Student: The target is catabolite control protein A from Bifidobacterium.

Target sequence: MAGIKDVAVRAGVSISTVSYVMSGKRSVRNETKIKVMQAARELNYFPNAGARMLRGERTRLVALSSPMSDETAYGDWSPFFFGVARRLRHYGYDVLLLMGEDENEDLVRMSDSGLVDGVLLLDVAMSDPRARAAKTSRVPVASIGCPDDLDGVYAVDLDFEQMGEMAVQKLMKTGHRHVLFLGANSHAYEQGVNFLIRTRDSVRICAEKAGMRLTCDVIDTGDADEMECVVERAFASDPRITAVLGQVGLIAMSNLKSALQSRGYDIPKDISVIQLGAFGQASVMNPPLDEIPLRPYATCARAVDVLMEIIEGKRRMSEQGTKELIAVKYLSRGSVHDVSKGV

Starting binder: MTRAQLRELLEALLADPDATFYIMIFSDPSKPGRLPPVEIPIPARSDDPGEPQLPVTVVVTDGDREKVLTIPAGRRYSSEDIDEILDFIEAAAR

Backbone model:
Amino acid sequence: MAGIKDVAVRAGVSISTVSYVMSGKRSVRNETKIKVMQAARELNYFPNAGARMLRGERTRLVALSSPMSDETAYGDWSPFFFGVARRLRHYGYDVLLLMGEDENEDLVRMSDSGLVDGVLLLDVAMSDPRARAAKTSRVPVASIGCPDDLDGVYAVDLDFEQMGEMAVQKLMKTGHRHVLFLGANSHAYEQGVNFLIRTRDSVRICAEKAGMRLTCDVIDTGDADEMECVVERAFASDPRITAVLGQVGLIAMSNLKSALQSRGYDIPKDISVIQLGAFGQASVMNPPLDEIPLRPYATCARAVDVLMEIIEGKRRMSEQGTKELIAVKYLSRGSVHDVSKGV
Amino acid sequence: MTRAQLRELLEALLADPDATFYIMIFSDPSKPGRLPPVEIPIPARSDDPGEPQLPVTVVVTDGDREKVLTIPAGRRYSSEDIDEILDFIEAAAR
């Protein structure tokens, strides 16, 4: 069945323009109105406010709110875009990928527009203005990410506390007691990037509880010169380091490997390495790295299913919000050496 | 959003012919290097016989008018197609 998106494409106008023409809320040039009405007739699209209210007519669009910053690398986020899109297609829904520099105002505008049946939040900050806007949303809101304030939001997220616990437990079990935690760009932590903070804090808490000495550092760009400095600082701080937990990208991890090799260390023989939070792509490293990956398809599918249950009236939004955590998985690839066995 | 960021996004989204997106970008015009607000419907490019083959449409708002570029329906889009989209968006801002 044709929807407002199809009318917009056929008429060569924005969805907003189609909405204005159909609602009469705003003056539109006659030429544009004619194109929209012709496209609507050709597609058998006849929205009527009274009839829509009586039938509860759906737009079959879900907005995916994706923050936009100078540092955003969209190649890293595309697995989430596709995960949401693929799951929504099972319900006959399409994704409106909403990107703006003022996400709070854009979310309010979208939820009030009648263009979407629901909203999914992506890349959720700890103190996220979109979660606050969700409290007054006219459509259901779910998130892929856990904001501090869950009021008005059903949050689905990977269990990043479990990620930190699992990483520390693996290293303790294989005899490592002196570990480097290598964090992402410091600006990401300052910006409140949720999954980075939760993973780092969990590693730190679990390491302290287990009696593991943890040396922490962060990167800027992760280039070769920087990673040489990181390695030098780490061993100056603790010359007994035998393992690295890296919350950094694959280029930075490759440069870390090169810096370690230039000092005479080999992975995993001399230094064990676990990749935290990649997309399963640490398998392409040489050597391939043990990894606790992000799970975009699992988290996206669950978030979409929950949102659709709410849209379809099969689930109610909790007054106090809901948090649902998806378990992490450990991918063993041979980059962790068991030093407890006598060398 | 900058030209480089939108190129990265389009390269990712147009690489999968079965993906369907409607992109809506709200830029702050006071910031340098920002592209104008733009809407980009990207229909599924499936060859399923029951589905219409819709083009990729790029819409830039200029006052009370809309400037529209249409890229013909296809399963694959080249870097030249993406350049055409980006050039159109930048030209429409002038």

All structures and binding effects here are computed predictions, not measurements.

For the first trial, tell me whether glutamine in place of the binder's Ala12 affects binding.

Tutor: It seems to: predicted binding weakens greatly. Ala12, in the binder's first helix, only grazes target Ser78 and Phe82. With glutamine the binder adopts a different pose, leaving that residue loosely near target Ser113 and Leu115. A long polar side chain may fit poorly beside the ring of Phe82. The starting design remains the baseline.

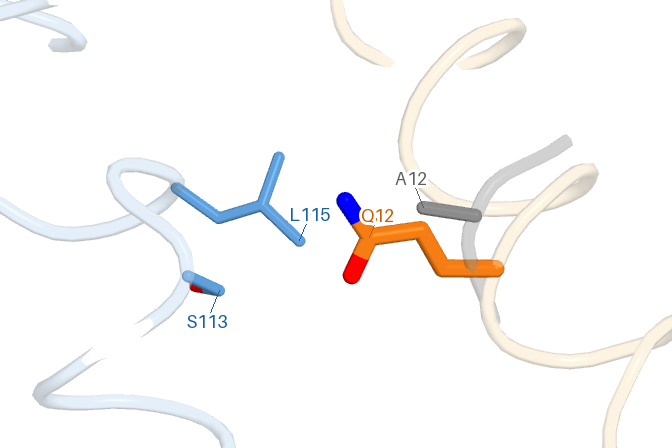
Glutamine (orange) in place of Ala12 (gray), with target Ser113 and Leu115 (blue) and the old binder laid onto the new pose. In every panel, a dashed line is a polar contact in that particular model; some don't hold up in repeat predictions, and the text doesn't count them.

Student: Is the variant with tryptophan in place of Val68 predicted to be the better binder?

Tutor: No, predicted worse. Val68, in the binder's fourth strand, rests against target Gly12. Tryptophan finds no stable contact, and the pose shifts. Glycine lets a neighbor come close to the backbone, so there may be too little room for a large ring.

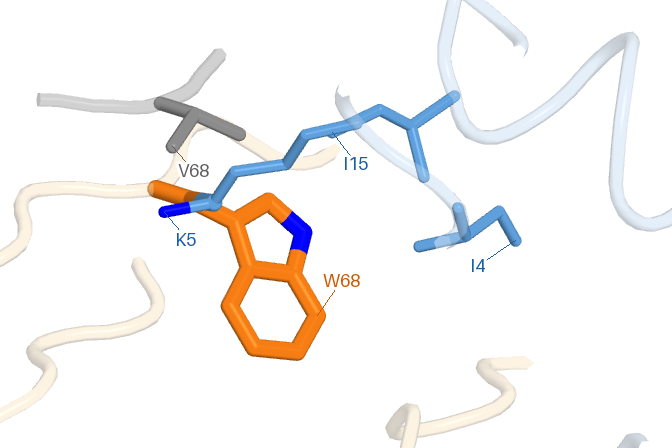
Tryptophan in place of Val68, with target Ile4, Lys5 and Ile15 and the old binder laid onto the new pose.

Student: With phenylalanine in place of Tyr22 and aspartate in place of Glu39, is binding tighter or looser than the baseline's?

Tutor: Far looser, by prediction. In the baseline, binder Tyr22 lies against target Lys5, Ile15 and Leu96, while binder Glu39 touches target Ser14 and hydrogen-bonds to the backbone of Ile15. The variant cannot be placed reliably, so its contacts offer no explanation, and neither mutation can be blamed alone.

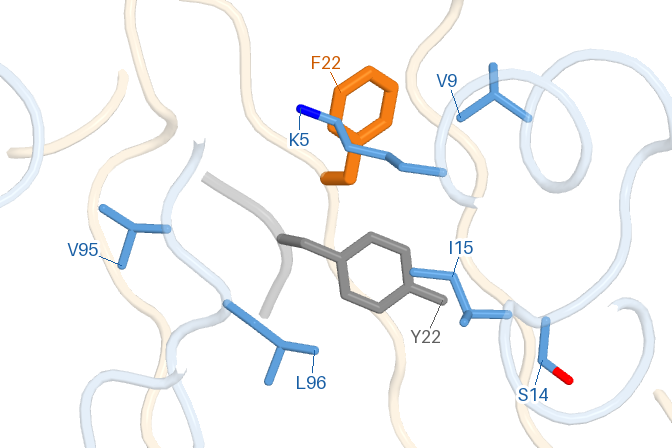
Phenylalanine in place of Tyr22, laid onto the earlier pose, with target Lys5, Ile15 and Leu96.

Student: Tell me whether methionine in place of Phe21 affects binding.

Tutor: It seems to: modelled binding weakens. From the binder's first strand, Phe21 nestles among target Phe81, Phe82, Ala85 and Val95. Methionine keeps Phe81 and Val95 and adds Leu97, but loses Phe82 and Ala85. A flat ring probably fills this aromatic pocket better than a thin, flexible chain.

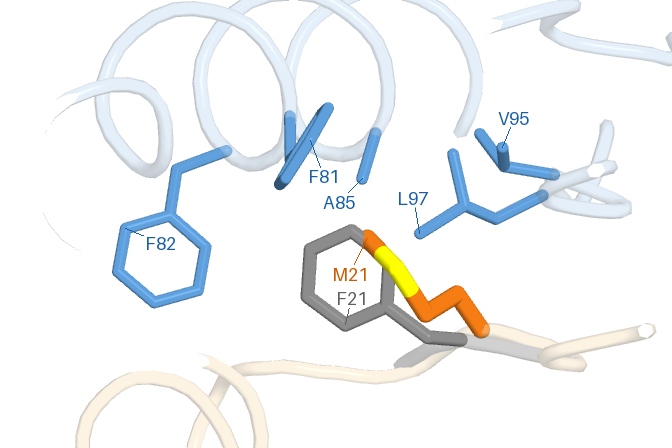
Methionine in place of Phe21, with target Phe81, Phe82, Ala85, Val95 and Leu97.

Student: Do alanine in place of Thr20 and phenylalanine in place of Arg65 make a better binder?

Tutor: No, predicted worse. Alanine gives up the hydrogen bond from binder Thr20 to target Arg89. Phenylalanine removes a positive charge near target Arg29 but makes no lasting contact, and the pose shifts. The lost bond may outweigh any relief from repulsion, though the two effects cannot be separated.

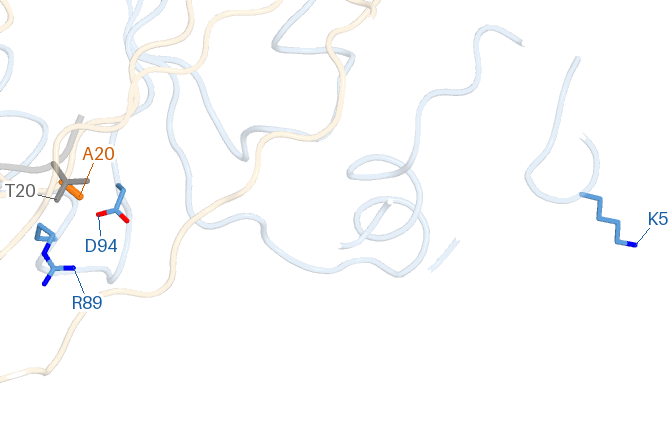
Alanine in place of Thr20, with target Lys5, Arg89 and Asp94.

Student: Does leucine in place of Ile23 make the design bind more tightly or more loosely?

Tutor: More tightly, in the prediction. On the binder's first strand, isoleucine only brushes target Leu97, whereas leucine settles against it. The two are the same size, so moving the branch away from the backbone probably improves the fit. Elsewhere, binder Asp16 gains a salt bridge to target Arg86, and binder Tyr22 gains contact with target Leu61 and Asp94 while losing its hydrogen bond to Ile15. This becomes the baseline.

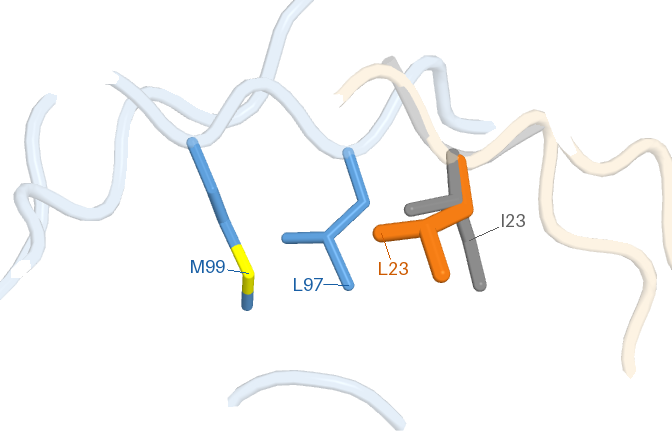
Leucine in place of Ile23, with target Leu97 and Met99.

Student: Tell me whether phenylalanine in place of Tyr22, with asparagine in place of Met24, affects binding.

Tutor: It doesn't appear to: predicted binding is similar. Both positions keep the backbone hydrogen bonds that pair the binder's first strand with target Val95, Leu97 and Met99. Phenylalanine preserves tyrosine's packing, and asparagine still touches target Leu96. The tyrosine hydroxyl therefore looks dispensable in this setting. Neither mutation is kept.

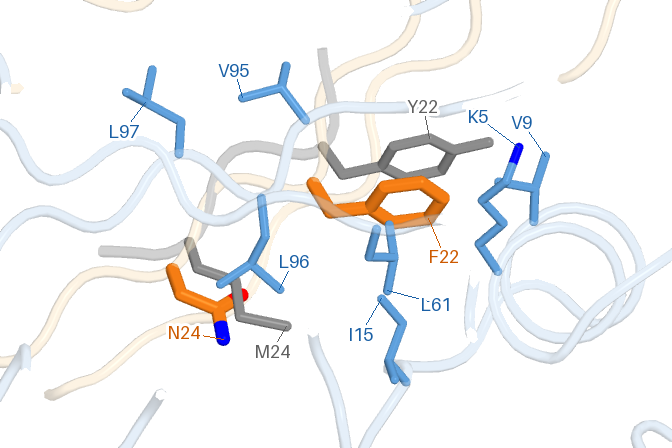
Phenylalanine in place of Tyr22 and asparagine in place of Met24, with target Lys5, Leu61, Val95, Leu96 and Leu97.

Student: Is the variant with glutamate in place of Asp16 predicted to be better?

Tutor: No, predicted comparable. Either acid in this binder loop forms a salt bridge with target Arg86. Glutamate loses contact with target Phe82, while binder Asp18 gains its own bridge to Arg86, perhaps evening things out. Aspartate stays.

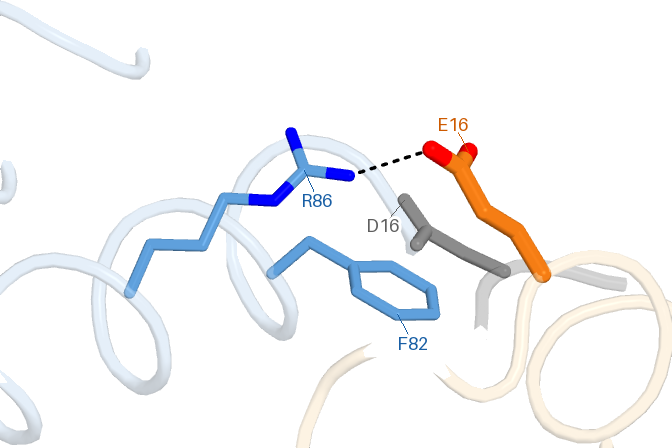
Glutamate in place of Asp16, with target Phe82 and Arg86.

Student: With tryptophan in place of Phe21 and lysine in place of Phe26, is binding tighter or looser?

Tutor: It is computed to be much looser. Tryptophan touches the same target residues as Phe21, although the pose shifts. Further along the strand, lysine loses Phe26's packing against target Leu98 and Arg109 and puts a positive charge beside that arginine. Repulsion is a plausible cause, but tryptophan's bulk could also contribute.

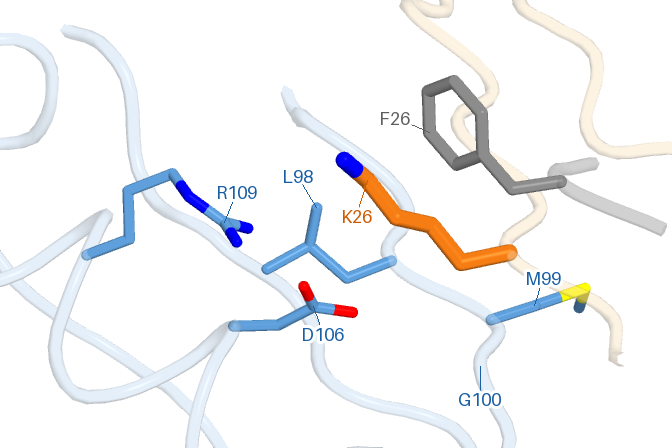
Lysine in place of Phe26, with target Leu98, Met99, Asp106 and Arg109.

Student: Tell me whether isoleucine in place of Ala12, with glutamine in place of Phe26, affects binding.

Tutor: It seems to: predicted binding improves. Where alanine hardly reached the target, isoleucine lies against its Tyr74, Ser78 and Phe82. This largely aromatic patch may welcome hydrophobic bulk more than the polar glutamine tried there earlier. Binder Gln26 gives up packing with target Leu98 and Arg109, but touches Asp106 and adds a backbone hydrogen bond with Glu101. Neither mutation is tested alone, and both enter the baseline.

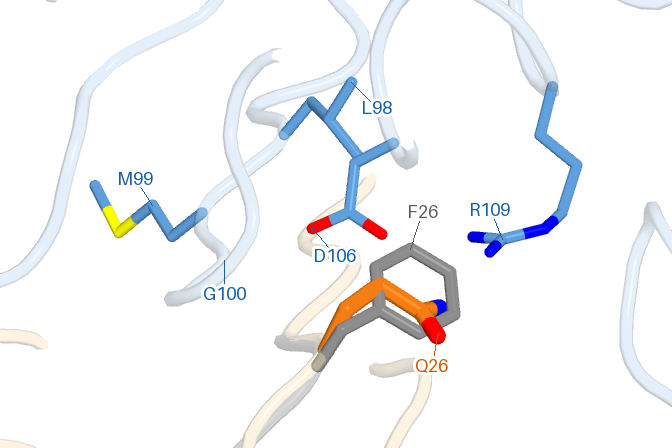
Glutamine in place of Phe26, with target Leu98, Met99, Asp106 and Arg109.

Student: Does aspartate in place of Met24 give a better binder?

Tutor: No, predicted comparable. Aspartate keeps the strand pairing and the contacts with target Leu96 and Leu98, trading contact with Met110 for a salt bridge to Arg109. Together with the asparagine variant, this suggests that the backbone matters more here than the side chain. Methionine stays.

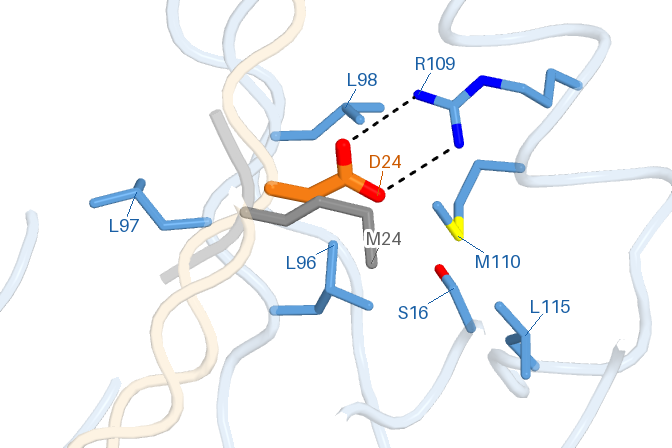
Aspartate in place of Met24, with target Leu96, Leu98, Arg109 and Met110.

Student: With lysine in place of Asp16 and arginine in place of Tyr22, does the design bind more tightly or more loosely?

Tutor: Far more loosely, according to the prediction. Lysine reverses the loop residue's charge and loses the bridge to target Arg86. Arginine keeps the strand pairing but loses the ring's contacts with target Lys5, Leu61 and Asp94. Binder Glu39 also lets go of target Ser14, Ile15 and Ser16. Either new positive charge may be unwelcome near the target's Arg86 or Lys5.

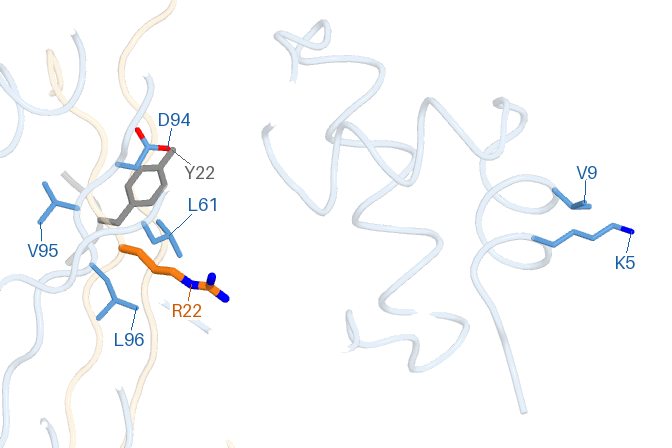
Arginine in place of Tyr22, with target Lys5, Leu61, Asp94 and Leu96.

Student: Tell me whether glutamate in place of Asp16 affects binding on the present baseline.

Tutor: It doesn't appear to: modelled binding is about the same. This time glutamate keeps both the contact with target Phe82 and the bridge to Arg86. The loop seems to accommodate either length of acid, and the baseline stands.

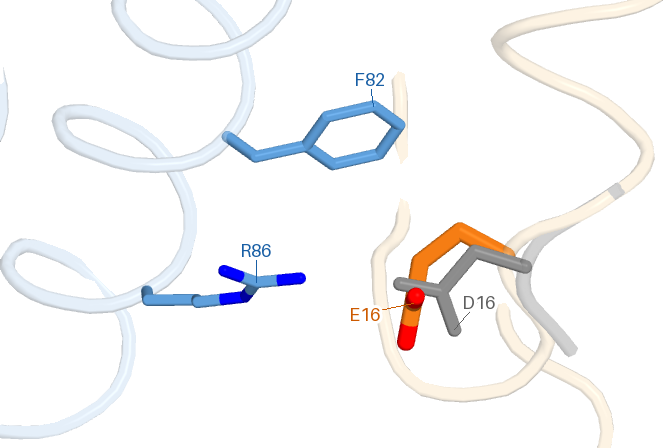
Glutamate in place of Asp16, beside target Phe82 and Arg86.

Student: Is the variant with asparagine in place of Asp64 expected to be better?

Tutor: No, predicted comparable. This binder loop residue only skims target Ser27 and Arg29, and asparagine does likewise, also grazing Arg26. Its charge probably matters little at the rim. The bridge from binder Asp16 to target Arg86 disappears too, suggesting that it is not essential. The mutation is not kept.

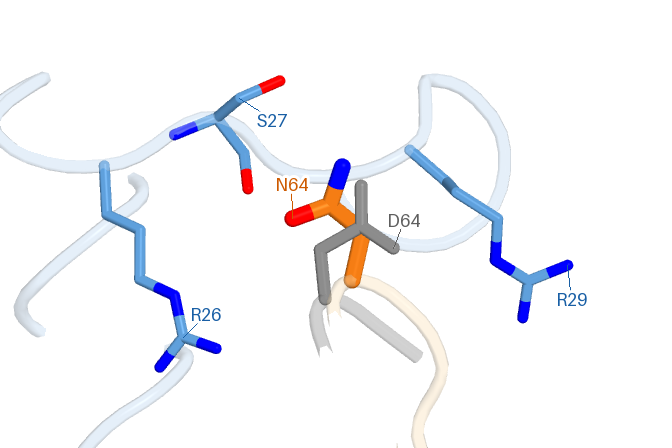
Asparagine in place of Asp64, with target Arg26, Ser27 and Arg29.

Student: Does threonine in place of Leu23 make binding tighter or looser?

Tutor: Looser, as modelled. Threonine still touches target Leu97, but binder Met24 loses contact with target Leu98, and binder Lys31 loses its salt bridge to target Glu101. Threonine is smaller and more polar than leucine and, like isoleucine, branches next to the backbone. Both comparisons suggest that leucine's shape suits this hydrophobic spot.

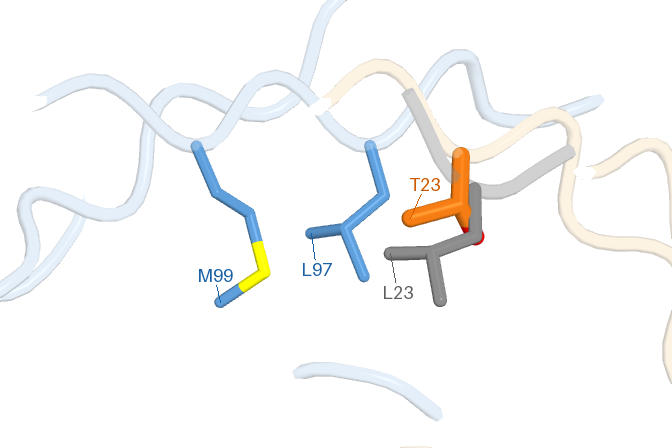
Threonine in place of Leu23, with target Leu97 and Met99.

Student: Tell me whether glutamate in place of Asp16, with arginine in place of Lys31, affects binding.

Tutor: It doesn't appear to: the prediction is much the same. Both loop mutations preserve charge, and their salt bridges persist, to target Arg86 and Glu101 respectively. Neither is carried forward.

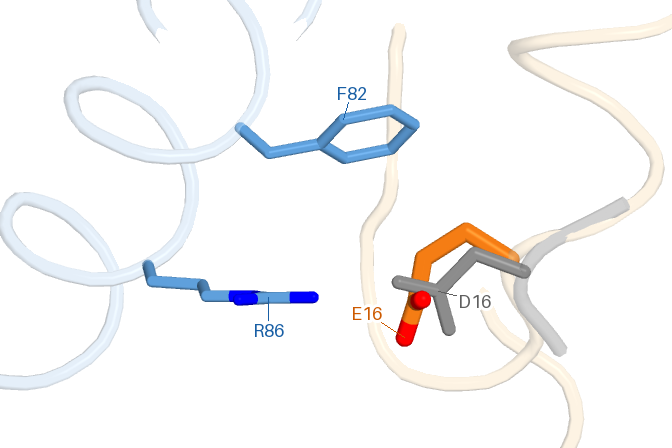
Glutamate in place of Asp16, shown with target Phe82 and Arg86.

Student: Does arginine in place of Lys31, on its own, make a better binder?

Tutor: No, predicted comparable. Lysine and arginine each pair with target Glu101, and arginine's broader charged group brings no new contact. Lysine stays.

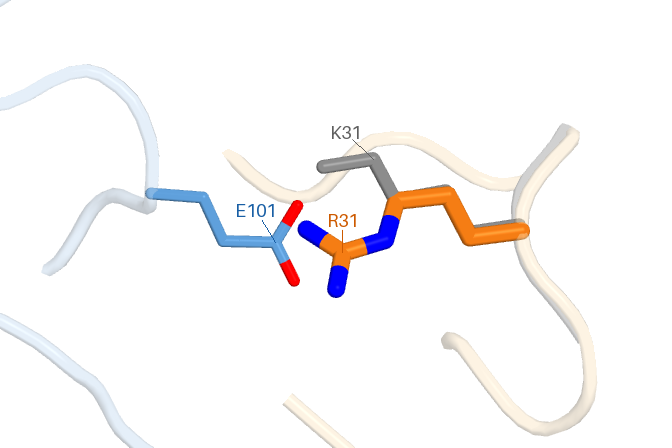
Arginine in place of Lys31, with target Glu101.

Student: Which design comes out best overall?

Tutor: The one with isoleucine in place of Ala12, leucine in place of Ile23 and glutamine in place of Phe26. It is predicted to bind far better than the starting design, and its interface is modelled with confidence.

Final binder: MTRAQLRELLEILLADPDATFYLMIQSDPSKPGRLPPVEIPIPARSDDPGEPQLPVTVVVTDGDREKVLTIPAGRRYSSEDIDEILDFIEAAAR

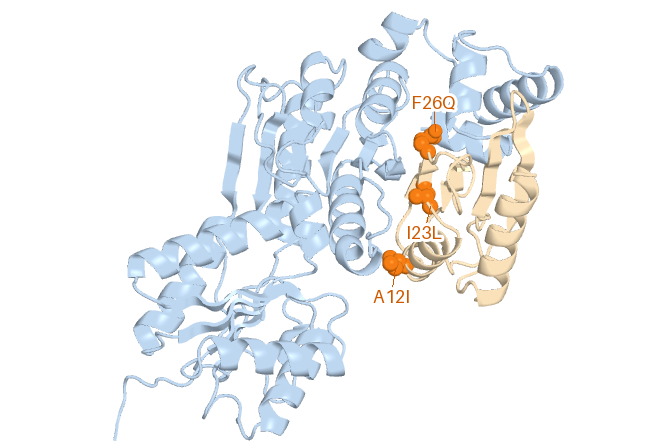
The final complex, with the target pale blue, the binder pale orange and the side chains that differ from the start as orange spheres.

Student: What does this target want from a binder?

Tutor: The predictions favor a binder strand whose backbone, at positions 22, 24 and 26, pairs with the target from Val95 to Glu101. Along that binder strand they favor phenylalanine at 21 for the pocket by target Phe81 and Phe82, an aromatic ring at 22, and leucine at 23 against target Leu97. Position 24 tolerates polar side chains. Hydrophobic isoleucine at 12 and neutral glutamine at 26 are favored as a pair.

Around this core, the favored design has an acid at 16 facing target Arg86 and a base at 31 facing target Glu101, with either acid or either base serving. Binder Glu39 and Glu66 supply hydrogen bonds to the target between Ser14 and Thr17.

The predictions disfavor glutamine at binder position 12, methionine at 21, threonine at 23 and tryptophan at 68. Less certainly, since these mutations came in pairs, they argue against shortening Glu39, combining alanine at 20 with phenylalanine at 65, putting tryptophan at 21, or adding positive charge at 16, 22 or 26, where the target has positive side chains of its own.